Client: The target is a Tim44-like domain-containing protein from Mesangiospermae.

Target sequence: MGVAETLKKYCFPEVIELCKAEHGSYQSNGIFFDNKILHISDVEVRETKMMGNSPIIILAFQTQQVYCVRDRHGSITEGSQDTIHTVYYAWAMQLVDAEELGDGALYPIWRLREMQQFGVQALI

Starting minibinder: NDFSSEEEQNYYKLLMKVYKKFYKSVQKIIKEDDDDDKFTEEALEALKILLKQLKPVLDENKSN

Co-folded model of the target and the binder:
Amino acid sequence: MGVAETLKKYCFPEVIELCKAEHGSYQSNGIFFDNKILHISDVEVRETKMMGNSPIIILAFQTQQVYCVRDRHGSITEGSQDTIHTVYYAWAMQLVDAEELGDGALYPIWRLREMQQFGVQALI
Amino acid sequence: NDFSSEEEQNYYKLLMKVYKKFYKSVQKIIKEDDDDDKFTEEALEALKILLKQLKPVLDENKSN
């Protein structure tokens, strides 16, 4: 299974389309993120809910990422290759029943329904 | 409006790492005696089934 197919399997299309739209908007404005994820914390389960019969789990974790923004020419306009930010994430995961997946799916899967960043803190 | 191949790989790596850590966190929750109130019984059953089904996939036994 290719990477694009894997992303479609484990992410709701609304999340994928939002990420693509943000990427396209930044790119058209000459903003290119050269961020690299250096570390991902343990993932904490914050809460659970039910949306009808579909379980939703809220995950919380943090990353440490290089913060480096470049222009169309590759010149750094913000941050640096040595600037590290802590980025906090909250992910809403929804269990999708095999019946909703269609196409002969045998098992339910958890899909990323919503992603939010919060609490960015610079590390120097 | 497509991701580049490198961007797709970066999102894939993040997703798989978070799923692996999610799997481990769920294992801990299910094994502890007093993890009531966080999950309905139906959600816990779905998580138990998911652990069995995802473990082979998450062990990255298939590809690099």

Consultant: All structures and binding effects here are computed, with nothing measured.

Client: What does L14K/V18G do to the binder?

Consultant: Leu14 and Val18 sit in its first helix, with unknown contacts because the starting design has no reliable placement on the target. The mutant is predicted to weaken binding. It also lacks a placement, so contacts offer no explanation.

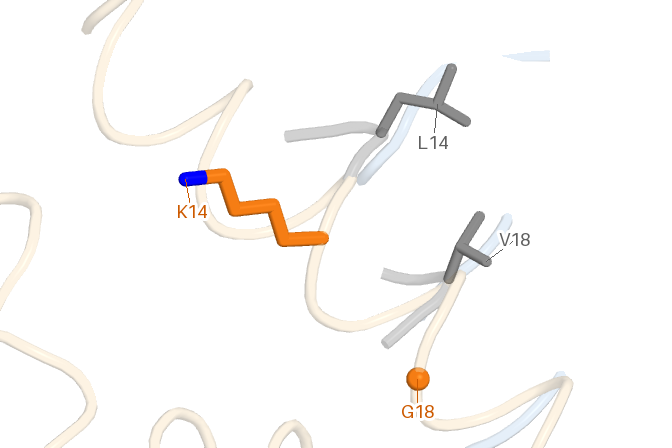
L14K/V18G, with old side chains gray and new ones orange; target residues, otherwise blue, are too distant to draw. Each close-up shows one of several predicted models, with close polar atoms joined by dashes; the discussion ignores those that don't recur across predictions.

Client: And L14A/L15F/K21V?

Consultant: These first-helix residues have no established partners. Predicted binding weakens, and the docking stays too uncertain to say why.

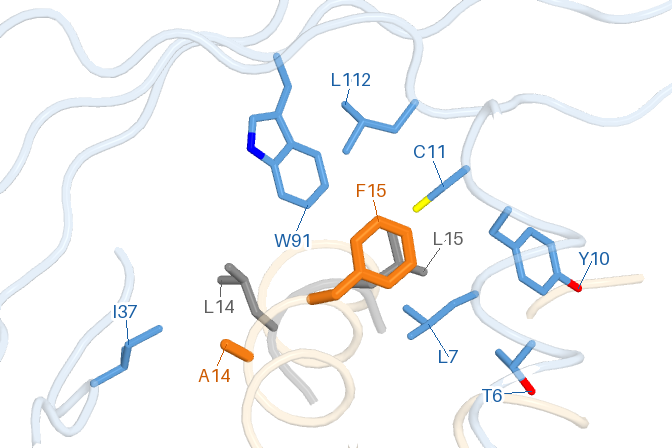
L14A and L15F near target Leu7, Tyr10, Ile37 and Trp91.

Client: What about Y12F/V18T?

Consultant: This removes one hydroxyl from the first helix and adds another, where contacts are unknown. The pair is predicted to weaken binding, again without a trustworthy interface.

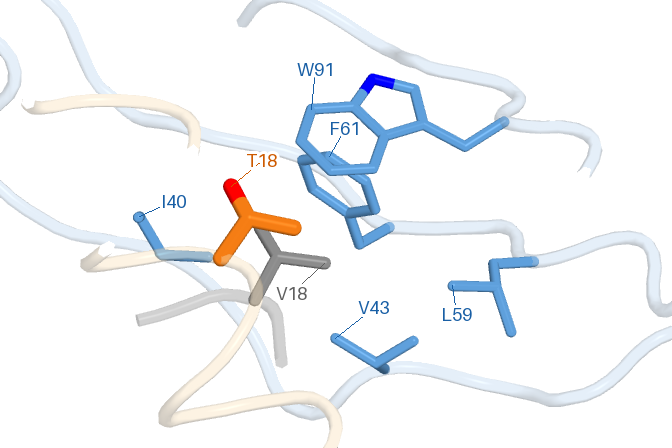
V18T beside target Ile40, Phe61 and Trp91.

Client: How does V18Y fare alone?

Consultant: Binder Val18, its partners undefined, becomes a large aromatic. Weaker binding is predicted, so the starting design remains the incumbent. Bulk may be responsible, though no dependable structure shows it.

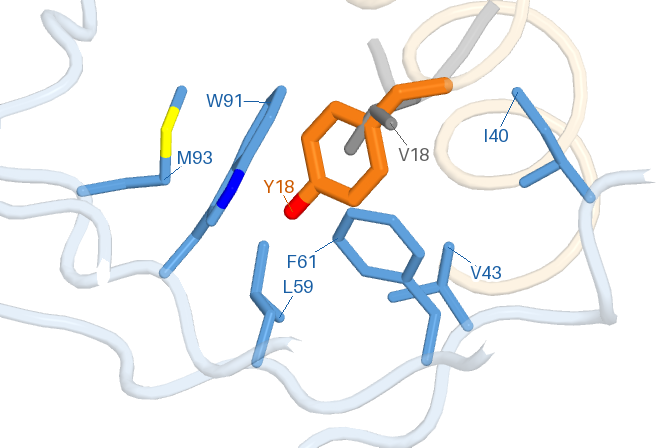
V18Y among target Val43, Leu59, Phe61 and Trp91.

Client: What happens with I49S?

Consultant: Ile49 lies in the binder's second helix, with no assignable contacts. Serine is predicted to strengthen binding, and this mutant becomes the incumbent. The binder now docks credibly, with Ser49 touching and hydrogen-bonding to target Trp110. That small polar side chain may help fix the helix's position.

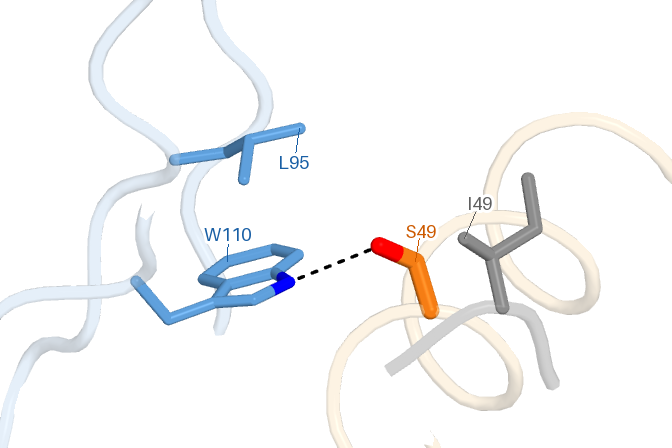
I49S near target Leu95 and Trp110.

Client: Building on that, Q9E/A43L/E60V?

Consultant: Binder Ala43 rests against target Thr48, while Gln9 and Glu60 graze target Val3 and Met1, respectively. The combination is expected to weaken binding. Reliable docking disappears, perhaps because leucine crowds Thr48, although the charge changes could also matter.

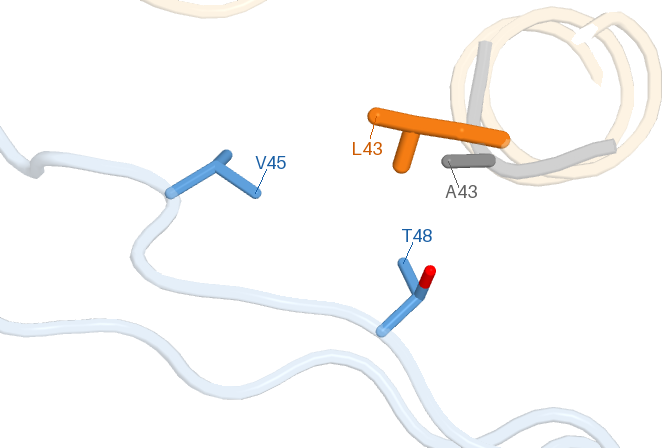
A43L beside target Val45 and Thr48.

Client: What does L14F/V26T do?

Consultant: In the first helix, Leu14 only brushes target Ile37, and Val26 has no consistent partner. This mutant is predicted to strengthen binding and carries forward. Phe14 nestles among target Ile37, Ile40, Phe61, Thr63, Tyr89 and Trp91, while Thr26 just reaches target Val45. Nearby contacts rearrange too, with binder Tyr11 gaining target Met115. The ring probably fills a largely hydrophobic pocket better, though neither mutation is isolated.

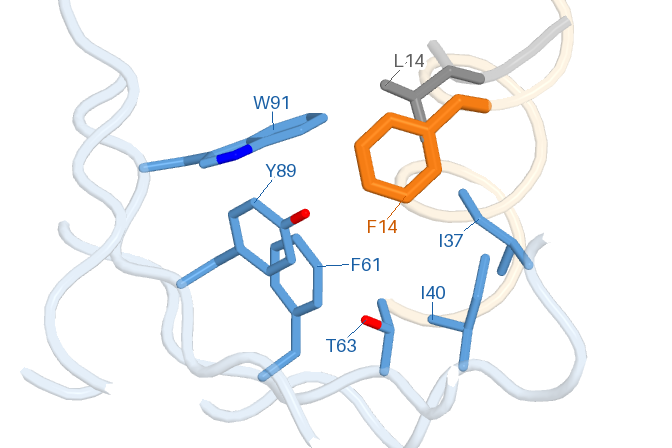
L14F among target Ile37, Ile40, Phe61, Tyr89 and Trp91.

Client: And F14Y/Y19R?

Consultant: Binder Phe14 occupies that pocket, and Tyr19 leans on target Trp91 and Met93. Predicted binding weakens sharply, and the binder loses its defined placement. Burying a hydroxyl or a charge among nonpolar groups could be costly, so either mutation might be responsible.

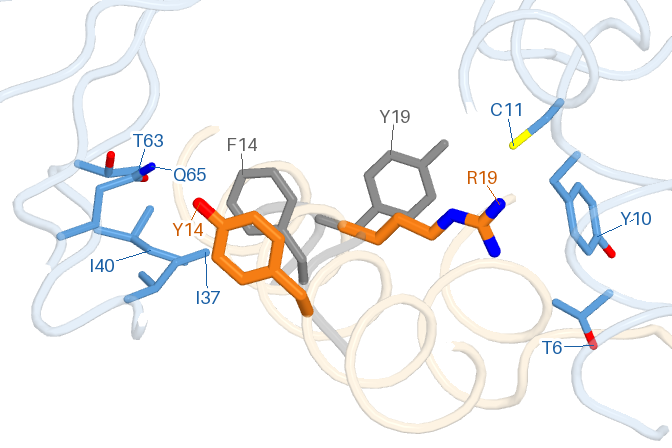
F14Y/Y19R overlaid on the incumbent's placement, near target Tyr10, Ile37, Ile40 and Thr63.

Client: What about Y12F/L50H/E60K?

Consultant: Binder Tyr12 touches target Val3, Thr6 and Leu7; Leu50 meets target Ile57, Met93 and Trp110; Glu60 grazes target Met1. The mutant is predicted to weaken binding. The binder shifts: Phe12 loses Leu7, His50 touches target Ile109 and Trp110, and Lys60 has no lasting partner. Polar histidine may suit leucine's hydrophobic patch poorly.

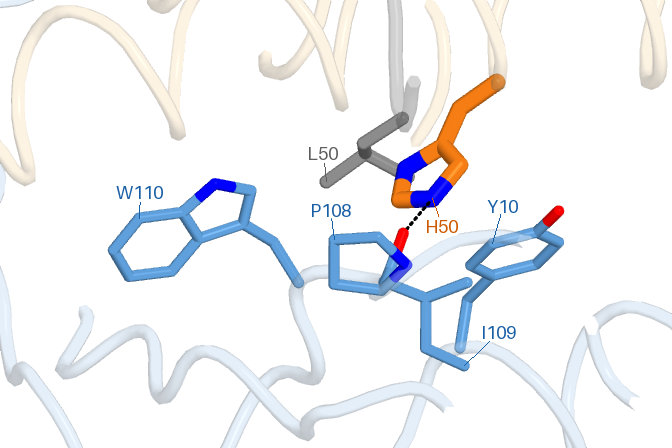
L50H near target Tyr10, Ile109 and Trp110.

Client: How does E8F/F14R/L47Y fare?

Consultant: Binder Glu8 skims target Val3, Ala4 and Leu7, Phe14 fills its pocket, and Leu47 contacts target Val45 and Ile57. Much weaker binding is predicted, with no credible docking. Arginine's charge in the hydrophobic pocket is a plausible cause, though the other mutations may contribute.

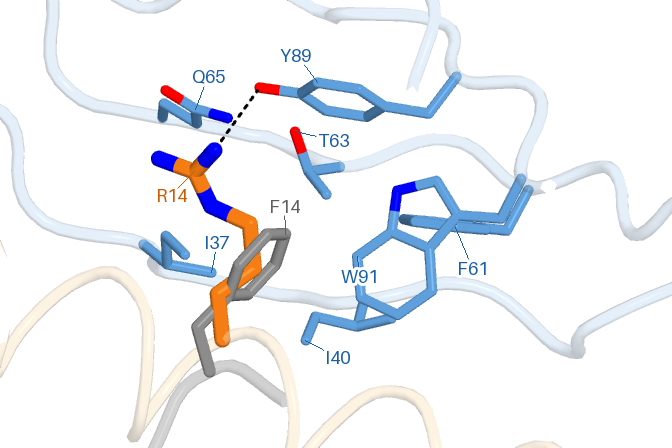
F14R among target Ile37, Phe61, Tyr89 and Trp91.

Client: What happens with F22L?

Consultant: Phe22, in the first helix, lies against target Val43 and Leu59. Leucine is predicted to strengthen binding, giving a new incumbent. It keeps both partners, while binder Lys21 gains target Ser41 and Val43, and Ile29 gains target Val45. Some contacts elsewhere lapse, but the smaller side chain may let the helix settle more comfortably.

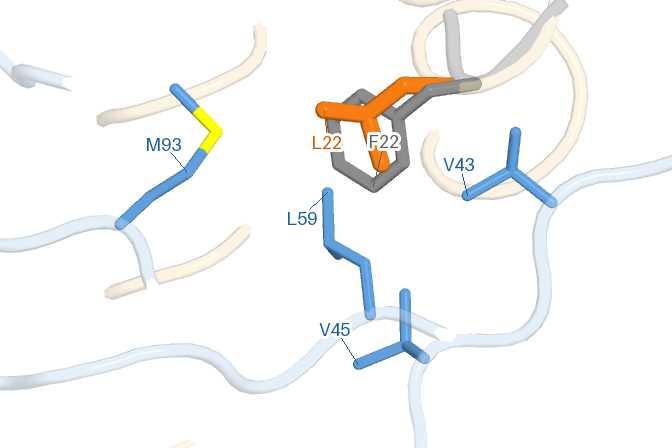
F22L beside target Val43, Val45, Leu59 and Met93.

Client: And P56V?

Consultant: Pro56, in the second helix, makes no persistent target contact. Predicted binding is essentially unchanged, so proline stays. Despite some added contacts elsewhere, valine is also off the interface, which probably explains the indifference.

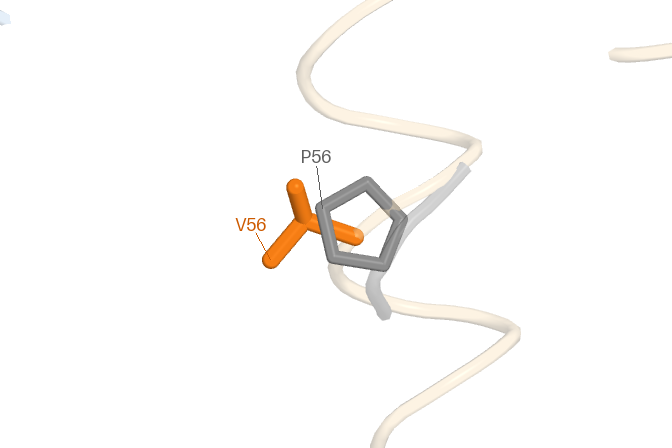
P56V, with no target residue near enough to draw.

Client: What does Q9W/L15S do?

Consultant: Binder Gln9 brushes target Val3, and Leu15 presses against target Trp91. Together the mutations are predicted to weaken binding. Trp9 finds no stable partner and Ser15 scarcely reaches Trp91, suggesting that hydrophobic contact is lost with nothing in return.

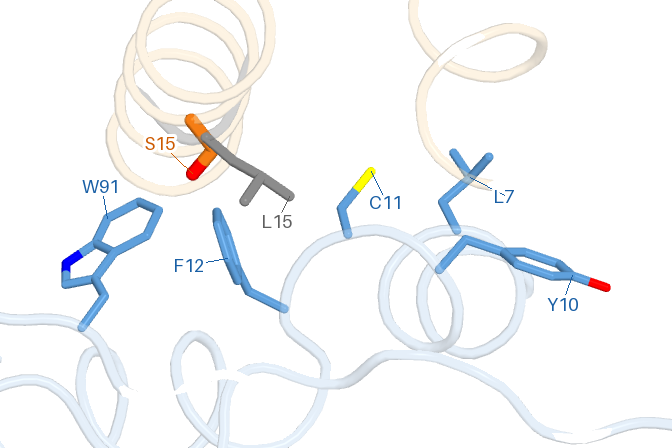
L15S near target Leu7, Tyr10 and Trp91.

Client: What about Y11F/S25K/L47F?

Consultant: Binder Tyr11 touches target Cys19, Ser25 hydrogen-bonds to the backbone of target Val43, and Leu47 meets target Val45. Predicted binding strengthens, and all three mutations carry forward. Phe11 now contacts target Leu7, Cys11 and Met115; Lys25 forms a salt bridge with target Glu44; Phe47 spans target Val45, Thr48 and Ile57. Better nonpolar fit and charge pairing could both help, but their shares cannot be separated.

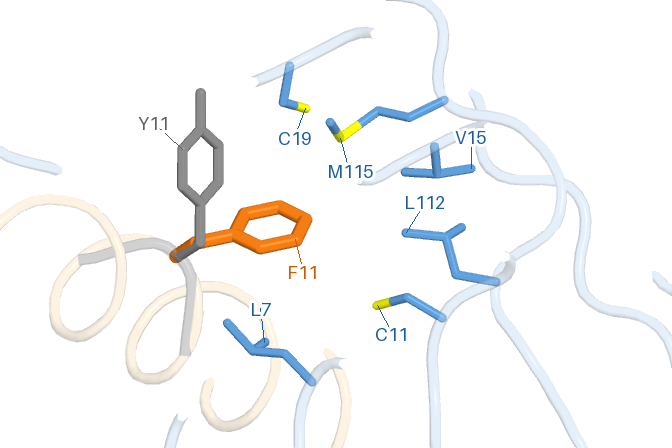
Y11F among target Leu7, Cys11, Cys19 and Met115.

Client: How does Q53H fare?

Consultant: Gln53, in the second helix, touches target Tyr10 and Trp110 and hydrogen-bonds to the latter's backbone. Histidine is predicted to weaken binding. It retains those interactions and adds target Ile109, so local contacts do not explain the result. Binder Lys17 does lose its hydrogen bond to target Ile37's backbone, which might contribute.

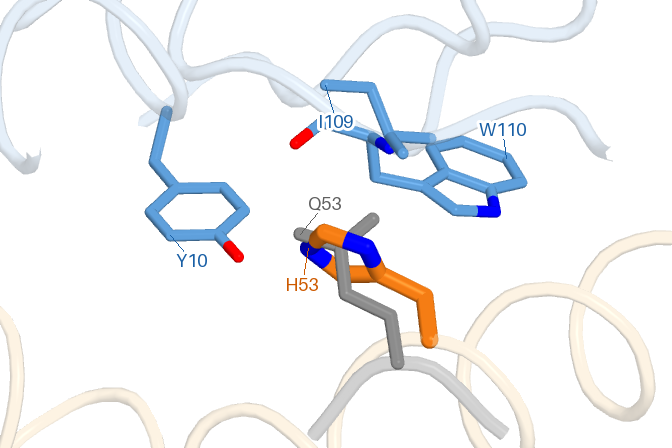
Q53H beside target Tyr10, Ile109 and Trp110.

Client: And A46L?

Consultant: Binder Ala46 sits against target Pro55 and Trp110. Modelled binding stays about level, and the incumbent stands. Leucine keeps the same partners, so its extra bulk seems tolerated without benefit.

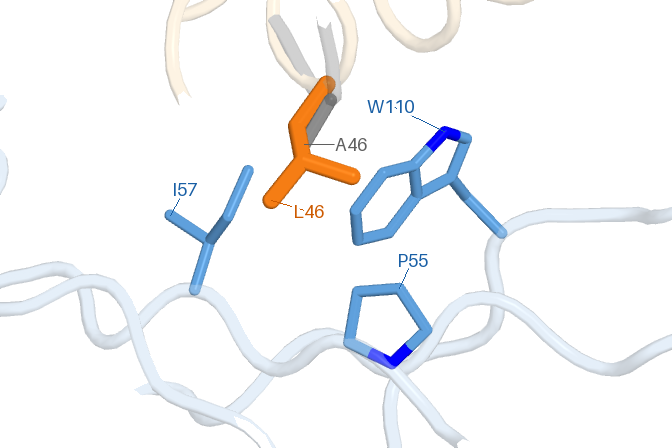
A46L near target Pro55, Ile57 and Trp110.

Client: What happens with K21A?

Consultant: Binder Lys21 touches target Ile40, Ser41 and Val43, hydrogen-bonds to Ile40's backbone, and forms a salt bridge with target Asp42. Alanine leaves predicted binding much the same, so lysine stays. Ala21 only grazes Ser41 and Val43, and binder Lys25 loses its salt bridge too. These polar interactions may barely repay the cost of displacing water.

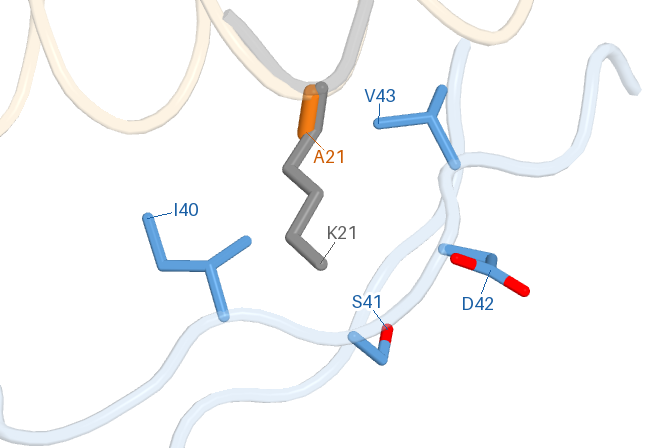
K21A beside target Ile40, Ser41, Asp42 and Val43.

Client: What does V18W do?

Consultant: Binder Val18 is tucked against target Phe61 and Trp91. Tryptophan is predicted to weaken binding greatly, leaving no reliable docking. The site probably needs a compact hydrophobic group, which also fits the earlier results with tyrosine and, in combined mutants, glycine and threonine.

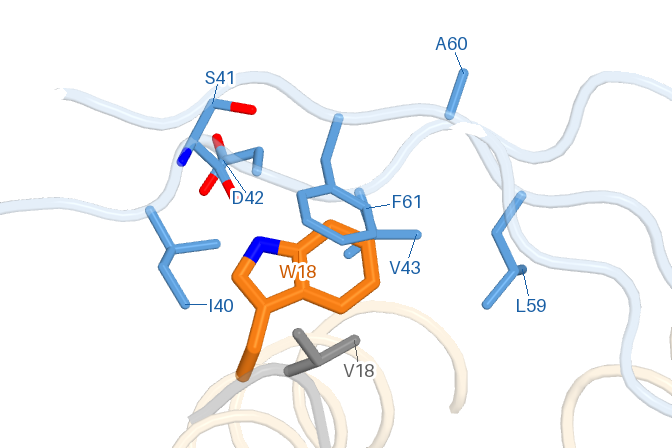
V18W overlaid on the incumbent's placement, near target Ile40, Val43, Leu59 and Phe61.

Client: Which design is best overall?

Consultant: The incumbent carrying Y11F/L14F/F22L/S25K/V26T/L47F/I49S. It is predicted to bind far better than the start, with a confidently modelled interface.

Its sequence: NDFSSEEEQNFYKFLMKVYKKLYKKTQKIIKEDDDDDKFTEEALEAFKSLLKQLKPVLDENKSN

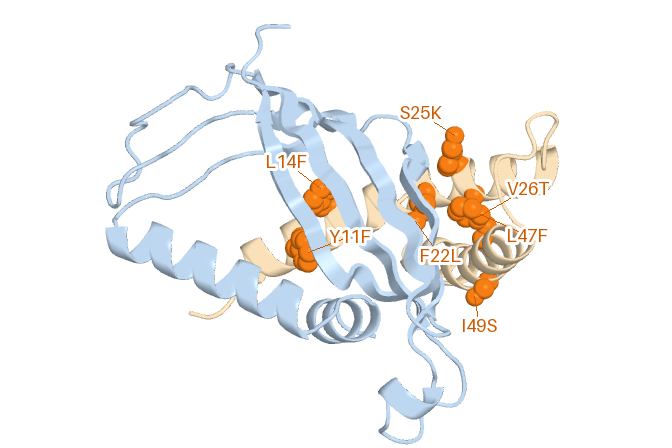
The final complex, with the target pale blue, the binder pale orange and the mutated side chains as orange spheres.

Client: So what does this target want from a binder?

Consultant: The predictions favor two helices presenting well-sized hydrophobic side chains. On the first, they favor Phe14 in the pocket around target Phe61, Tyr89 and Trp91, compact Val18 and nonpolar Leu15 against Trp91, Phe11 toward target Leu7 and Met115, and leucine over phenylalanine at 22, beside target Leu59.

On the second, they favor Phe47 against target Val45 and Ile57, and a mixed group around target Trp110: hydrophobic Leu50 with hydrogen-bonding Ser49 and Gln53. The preferences at binder positions 11, 14, 15, 47 and 50 come from combined mutations, so they are less certain.

They argue against large rings at 18 and histidine at 53, and more tentatively against charged or hydroxyl-bearing groups at 14, polar residues at 15 or 50, and bulk at 43. Positions 21, 46 and 56 tolerate the replacements tried, and salt bridges appear to matter less than hydrophobic fit.